Antibody Fv designs against UPF0125 protein Lsai_1036

This site on Lsai_1036, a UPF0125 protein from Legionellaceae, posed a problem of mixed chemistry. Acidic and basic side chains lay among small nonpolar patches on helices, strands and loops, so a binder had to cover the surface while compensating any charged groups it stripped of water. All structures and effects on binding here were computed from predicted complexes, not measured.

The target sequence was: MIKVEVVYVPVTKAVVHRALDLKPGATVSDALHASEIYEIHPETRGYSVGIFSKQVSLAHVLKEGDRIEIYRPLILDPKESRRKKANVLSEKNKI

The starting Fv, numbered sequentially along each chain, was: VH: EVQLVESGGGLVQPGGSLRLSCAASGFDFKYYIMNWVRQAPGKGLEWVGFIRDYFKDETTEYSTSVKGRFTISRDNSKNTLYLQMNSLRAEDTAVYYCARMTKEMGFNFWGQGTLVTVSS VL: DIQMTQSPSSLSASVGDRVTITCRASSSISSLHWYQQKPGKAPKLLIYDTSSLASGVPSRFSGSGSGTDYTLTISSLQPEDFATYYCQQNSSVPITFGQGTKLEIK

Backbone model:
Amino acid sequence: MIKVEVVYVPVTKAVVHRALDLKPGATVSDALHASEIYEIHPETRGYSVGIFSKQVSLAHVLKEGDRIEIYRPLILDPKESRRKKANVLSEKNKI
Amino acid sequence: EVQLVESGGGLVQPGGSLRLSCAASGFDFKYYIMNWVRQAPGKGLEWVGFIRDYFKDETTEYSTSVKGRFTISRDNSKNTLYLQMNSLRAEDTAVYYCARMTKEMGFNFWGQGTLVTVSS
Amino acid sequence: DIQMTQSPSSLSASVGDRVTITCRASSSISSLHWYQQKPGKAPKLLIYDTSSLASGVPSRFSGSGSGTDYTLTISSLQPEDFATYYCQQNSSVPITFGQGTKLEIK
Repeated sequence: MIKVEVVYVPVTKAVVHRALDLKPGATVSDALHASEIYEIHPETRGYSVGIFSKQVSLAHVLKEGDRIEIYRPLILDPKESRRKKANVLSEKNKI
Repeated sequence: EVQLVESGGGLVQPGGSLRLSCAASGFDFKYYIMNWVRQAPGKGLEWVGFIRDYFKDETTEYSTSVKGRFTISRDNSKNTLYLQMNSLRAEDTAVYYCARMTKEMGFNFWGQGTLVTVSS
Repeated sequence: DIQMTQSPSSLSASVGDRVTITCRASSSISSLHWYQQKPGKAPKLLIYDTSSLASGVPSRFSGSGSGTDYTLTISSLQPEDFATYYCQQNSSVPITFGQGTKLEIK
């Protein structure tokens, strides 16, 4: 198993930070689906992603310790500077 | 568009066997826990079992009412969920639903169901 | 196994009424989902994770609760809300539903 993270900062909601255990050879696409980010934040479908500030493809093979960052598209509205709170990950279901 | 279409229901005698299929489309099937849920005529919903996603090696769980008689499987290359039902009993008579699940959202998509009638 | 008990089993109400349906788990759960089912149709997700509205669900539906006690509220009942409502837990296997609450509109 490799340990990776998915991070997303929505405009109006708390930061999403998910720690995942994936099979060796897992891709960025695998991590995004395992995080359930597309279900919880559907706007993220089609957003670009990066690892340590470098954009990567969804097919990129992950390594132990990778942190996948989902980037919001560029917004040219100066009022979009809003306070953001860290999302406290809670235990949901154990199935 | 997410779609789930069950098939294979019908009339079967007690002790008989039947295989249900659920054809899935509009989503990346291997990443989702897939469930069978049944409803006897005029009764409530009863979970039958599920098969886990790719991340959990497609392991299965069953309700006690069907364990040992029913087998859930999936073919991710065909986007298809299966329910093999053996040693059928009258109490297995129900509409059988295929349902997609994630850990956080419950059963967010359902098929329209297929009727299984177990009768002499 | 976690048993889910809904109350009431059935009720009749008028358009515009506030309706509350409760669901009690036999032991503590972390979250609960609510479904609506109309006659002859598959169930439809209304509320997930205790209080989150599913896509396309009108804002008159709301959910709340924690631990063992959960509620579904319809703030102003509409004619299309005639249905049976089910709660459901997936905190542990086996997954279990409440027995259902049949809501009839006068």

The first design made the replacement light D49G in CDR-L2, where Asp49 lay against target Lys92 in a salt bridge. Predicted binding stayed put, and the starting Fv remained the running best. Glycine made no lasting contact, which suggested that the bridge had been worth little, as is common for charge pairs open to water.

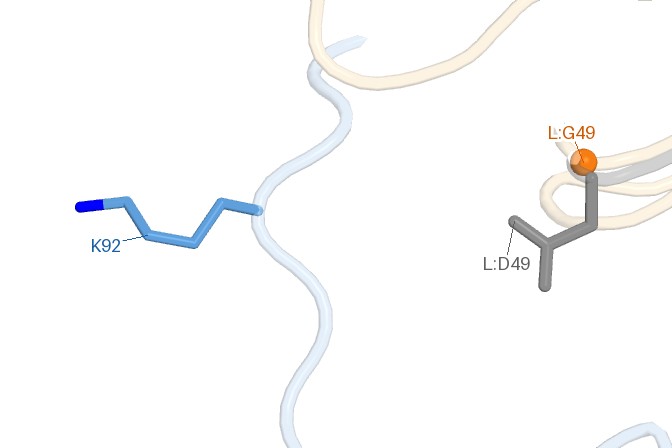
Light D49G is shown with target Lys92, with the old side chain in gray, the new residue in orange and the target in blue. Here and below, any dashes link polar atoms that lie close in one sampled model; some don't hold up in repeat predictions, and the text doesn't count them.

Light S30K changed a CDR-L1 serine that hydrogen-bonded to target Asn93 and the backbone of target Lys92. This design was predicted to bind about as strongly as the running best and was not kept. The lysine rested against Lys92 without either bond, and heavy Met105 gained contact with target Ile40. The bonds may have mattered little, or the new contacts made up for them.

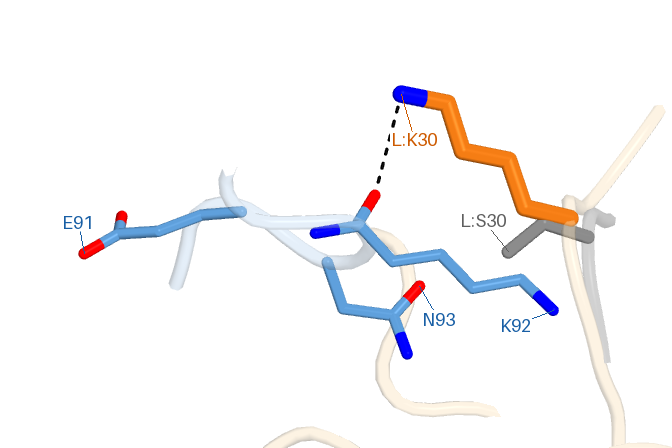
Light S30K is shown with target Glu91, Lys92 and Asn93.

Heavy Y31H altered CDR-H1, where Tyr31 hydrogen-bonded to Asp30 and leaned on Asp30 and His33 in a target helix. For modelled binding, the replacement was detrimental. The histidine could not be placed reliably, so no new contacts explained the result, although its shorter reach may have played a part.

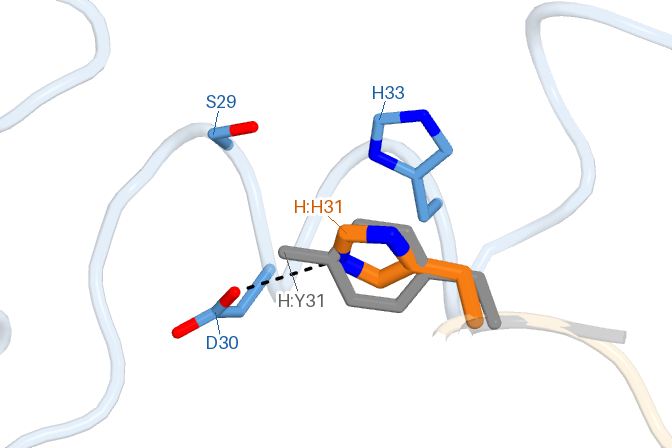
Heavy Y31H is shown with target Ser29, Asp30 and His33.

Heavy F55L replaced a CDR-H2 ring that touched target Leu22, Asp30, His33 and Ala34. With leucine introduced, binding was predicted to improve greatly, and this design became the running best. Leu55 touched only Asp30 and Ala34, while heavy Tyr31 gained a hydrogen bond to target Ser29. A smaller nonpolar side chain probably let the loops settle better against the helix.

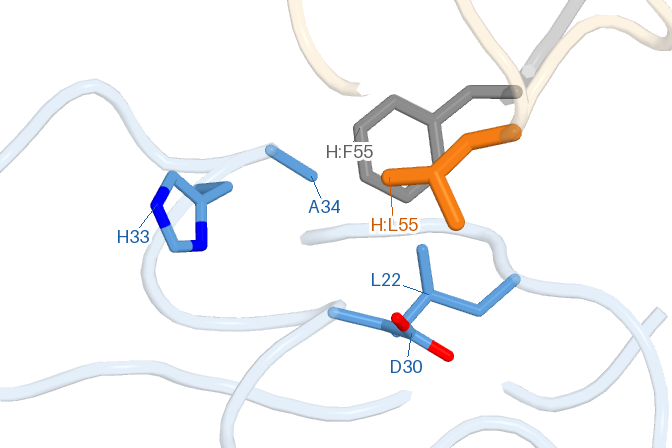
Heavy F55L is shown with target Leu22, Asp30, His33 and Ala34.

Heavy D57F, also in CDR-H2, changed an aspartate that formed a salt bridge with target Lys23. The modelled complex was weaker, and Asp57 stayed. Phenylalanine lay against the lysine but could not balance its charge, the likely cause of the loss.

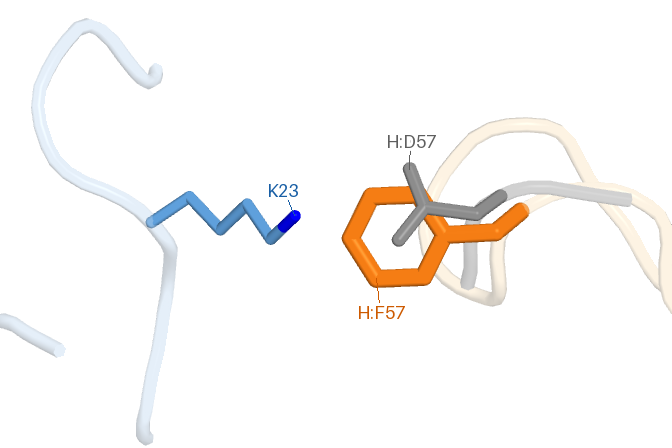
Heavy D57F is shown with target Lys23.

Heavy R100F and heavy N108E came together in CDR-H3. Arg100 had a salt bridge with target Glu39, which Asn108 only grazed. Predicted binding went down. Neither new residue held a contact. Heavy Leu55 reached target His33, but heavy Tyr32 no longer lay against Glu39, heavy Lys103 lost its backbone hydrogen bond to target Glu36, and heavy Glu104 lost its bridge to target Arg18. Removing a positive charge and adding a negative one near Glu39 plausibly unsettled the loop, though the two effects could not be separated.

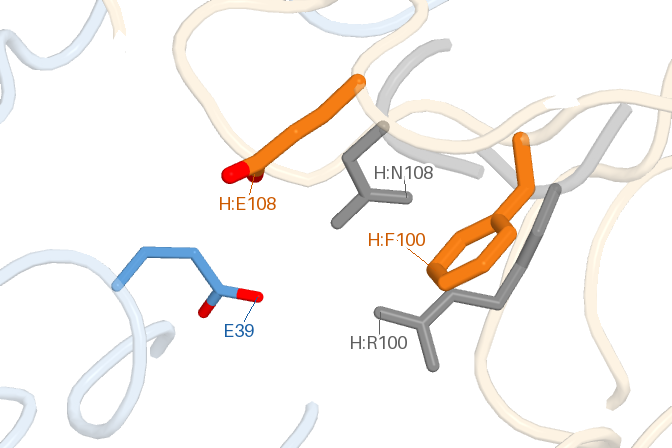
Heavy R100F and heavy N108E are shown with target Glu39.

Light Y48D replaced a framework tyrosine that just brushed target Ile40. The design was predicted to bind far less strongly than the running best. Asp48 found no steady partner and the binder shifted. Heavy Leu55 met target His33, but heavy Tyr32 and Arg100 lost their hold on target Glu39. The tyrosine may have supported the neighboring loops, or the new charge may have been repelled by the acidic surface.

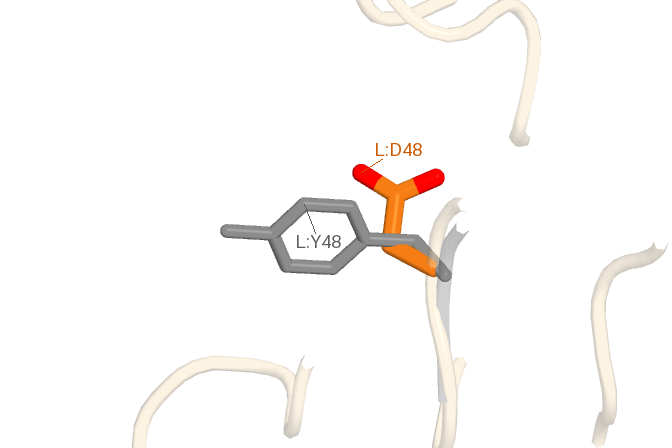
Light Y48D is shown with the old binder laid onto the new pose and no target residue near enough to draw.

Light S30W and light S91A changed serines in CDR-L1 and CDR-L3, neither of which touched the target consistently in the running best. As far as predicted binding went, the pair was detrimental. Trp30 found no partner and Ala91 only skimmed target Lys94, so the contacts did not explain the loss.

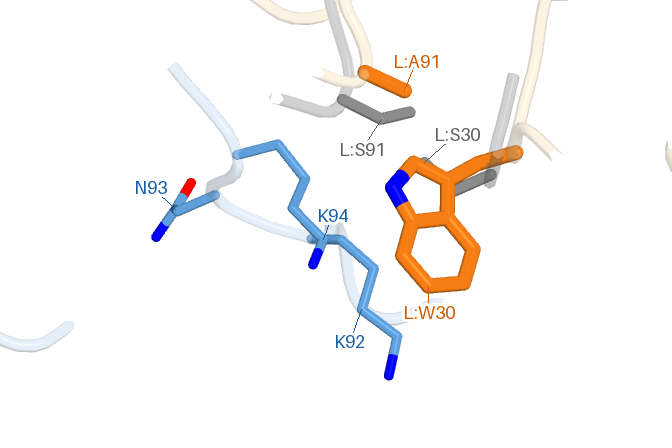
Light S30W and light S91A are shown with target Lys92, Asn93 and Lys94.

Heavy K56R and heavy R100K exchanged one basic residue for another at each position. Lys56 in CDR-H2 had no lasting contact, while Arg100 paired with target Glu39. With both introduced, binding was predicted to weaken greatly. Yet Lys100 kept the salt bridge, Arg56 grazed target Glu91, and heavy Asp28 gained contact with target His33. These contacts did not account for the drop. Arginine's broad, flat charged group may have mattered at position 100, but neither replacement was tested alone.

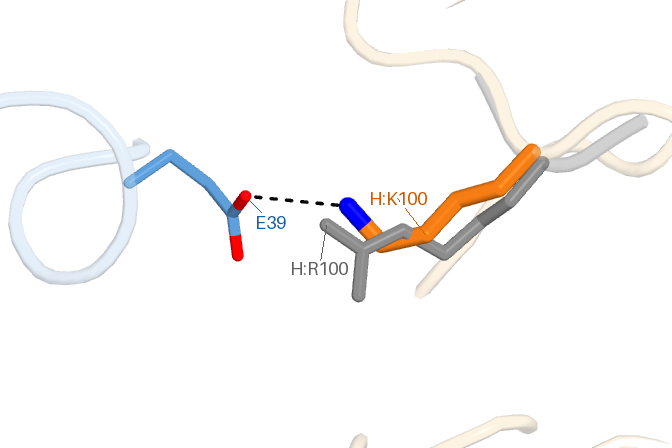
Heavy R100K is shown with target Glu39.

Heavy Y32R replaced a CDR-H1 tyrosine that lay against target Glu39 and hydrogen-bonded to it. The computed complex was weaker. Instead of pairing with Glu39, the arginine bonded to the backbone of target His33. Heavy Asp28 gained contacts with target His33 and Arg45, but heavy Tyr31 lost its bond to target Ser29 and heavy Glu104 no longer nestled against target Glu36. A ring over Glu39 seemed more useful here than another positive charge.

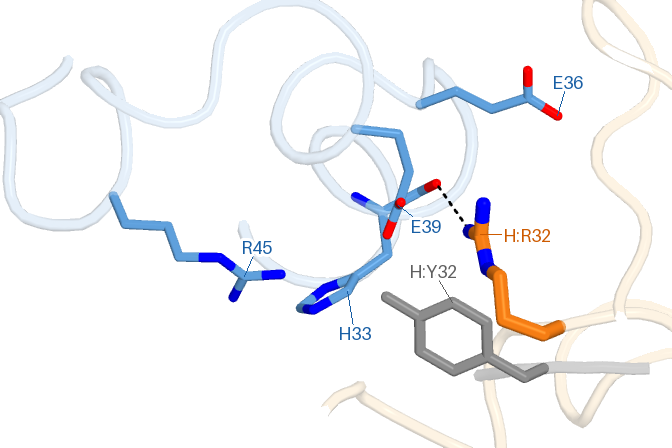
Heavy Y32R is shown with target His33, Glu36, Glu39 and Arg45.

Heavy T102G was combined with light S92G. Thr102 in CDR-H3 hydrogen-bonded to target Glu36 and touched both it and Glu39, whereas Ser92 in CDR-L3 had no steady partner. Predicted binding fell. Neither glycine held the target, and the binder moved. Heavy Asp28 and Lys103 found new contacts, but heavy Tyr32 lost its close fit with Glu39, heavy Arg100 its salt bridge, and Lys103 its backbone bond to Glu36. A more flexible CDR-H3 was a plausible cause, though the light replacement may have contributed.

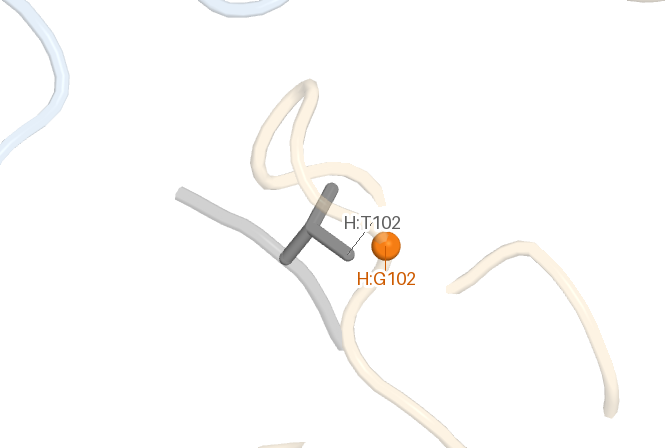
Heavy T102G is shown with the old binder laid onto the new pose and no target residue near enough to draw.

Heavy L55Q changed the leucine that rested on target Asp30 and Ala34. This design was expected to bind less strongly than the running best, so Leu55 stayed. Glutamine touched Asp30 and bonded to its backbone but left Ala34, while heavy Glu104 traded close contact with target Glu36 for Ile40. The new hydrogen bond apparently did not repay the loss of nonpolar contact.

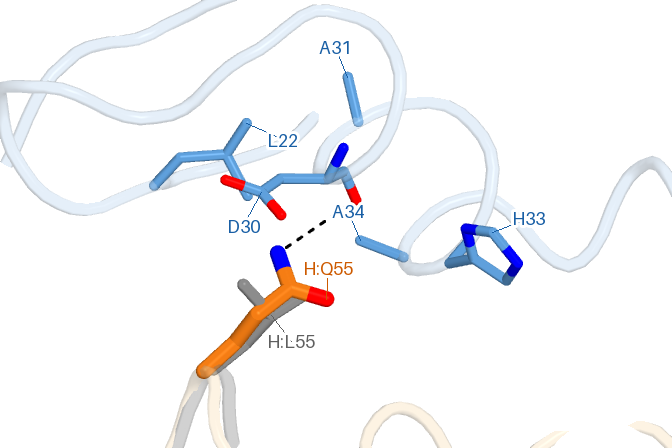
Heavy L55Q is shown with target Leu22, Asp30, Ala31, His33 and Ala34.

Heavy Y32F came with heavy E104Q. Tyr32 touched and hydrogen-bonded to target Glu39. Glu104 in CDR-H3 had a salt bridge with target Arg18 and a backbone hydrogen bond to target Glu36, whose like charge sat close by. The predicted complex was tighter, and both replacements entered the running best. Phe32 still lay against Glu39, while Gln104 hydrogen-bonded to Arg18, kept the backbone bond and touched target Ile40. Relief of charge repulsion may have helped, and the tyrosine hydroxyl appeared dispensable, but the gain could be assigned only to the pair.

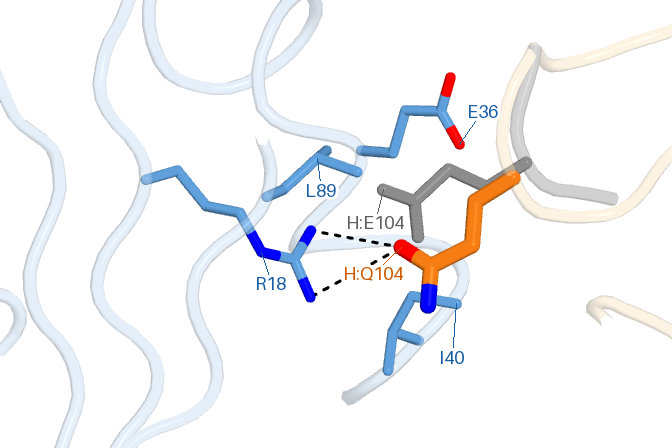
Heavy E104Q is shown with target Arg18, Glu36, Ile40 and Leu89.

Heavy T102V put a methyl in place of the hydroxyl of Thr102, which touched and hydrogen-bonded to target Glu36. With valine introduced, binding was predicted to improve, and this became the running best. Val102 fitted against target Glu36 and Glu39. Heavy Lys103 closed in on Glu36 and left target Ile95, and light Tyr48 left target Ile40. Taken with the glycine design, this suggested that branched bulk against the glutamates' carbon chains mattered more than the hydrogen bond.

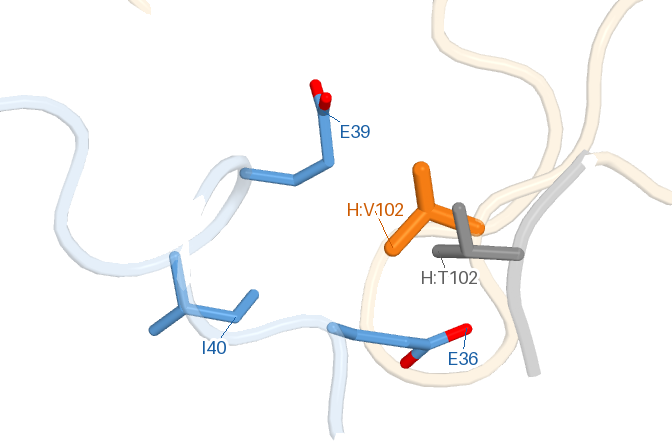
Heavy T102V is shown with target Glu36, Glu39 and Ile40.

Heavy M101S in CDR-H3 and light I95M in CDR-L3 replaced residues that each only brushed the target's own Ile95. For computed binding, the pair was detrimental, and it was dropped. Neither new residue kept a contact, and heavy Lys103 lost its close fit with target Glu36. Either original residue may have helped to brace the loops.

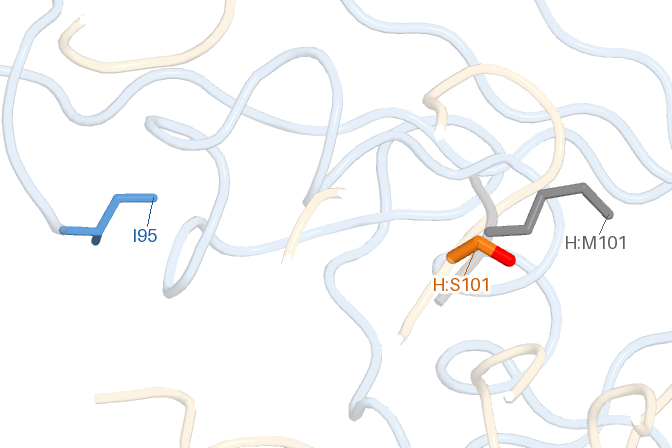
Heavy M101S is shown with target Ile95.

The best design overall carried heavy Y32F, F55L, T102V and E104Q. Its interface was modelled with confidence, and it was predicted to bind far better than the starting Fv.

Its sequence was: VH: EVQLVESGGGLVQPGGSLRLSCAASGFDFKYFIMNWVRQAPGKGLEWVGFIRDYLKDETTEYSTSVKGRFTISRDNSKNTLYLQMNSLRAEDTAVYYCARMVKQMGFNFWGQGTLVTVSS VL: DIQMTQSPSSLSASVGDRVTITCRASSSISSLHWYQQKPGKAPKLLIYDTSSLASGVPSRFSGSGSGTDYTLTISSLQPEDFATYYCQQNSSVPITFGQGTKLEIK

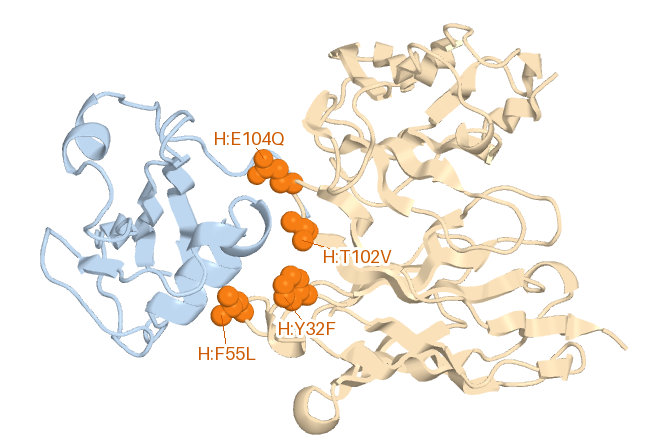
The final complex is shown with the target in pale blue, the binder in pale orange and the side chains that differ from the start as orange spheres.

The predictions favored an interface carried by the heavy loops. Along the target helix from Ser29 to Ala34, they preferred tyrosine at heavy 31 and a compact nonpolar leucine at heavy 55, with an acid at heavy 57 to meet target Lys23. Around target Glu36, Glu39 and Ile40, they favored an aromatic ring at heavy 32, arginine at heavy 100, valine at heavy 102 and a neutral amide at heavy 104, although the evidence at 100 and 104 came from paired replacements. Heavy Lys103, bridged to target Glu91, and heavy Met105 completed that patch but were never varied.

The light chain tolerated the loss of its polar contacts with target Lys92, but no replacement tried there improved predicted binding. The predictions argued against placing an acid at light 48, making heavy 55 polar, loosening the hold on target Glu39, or assuming that a residue with little target contact was free to change.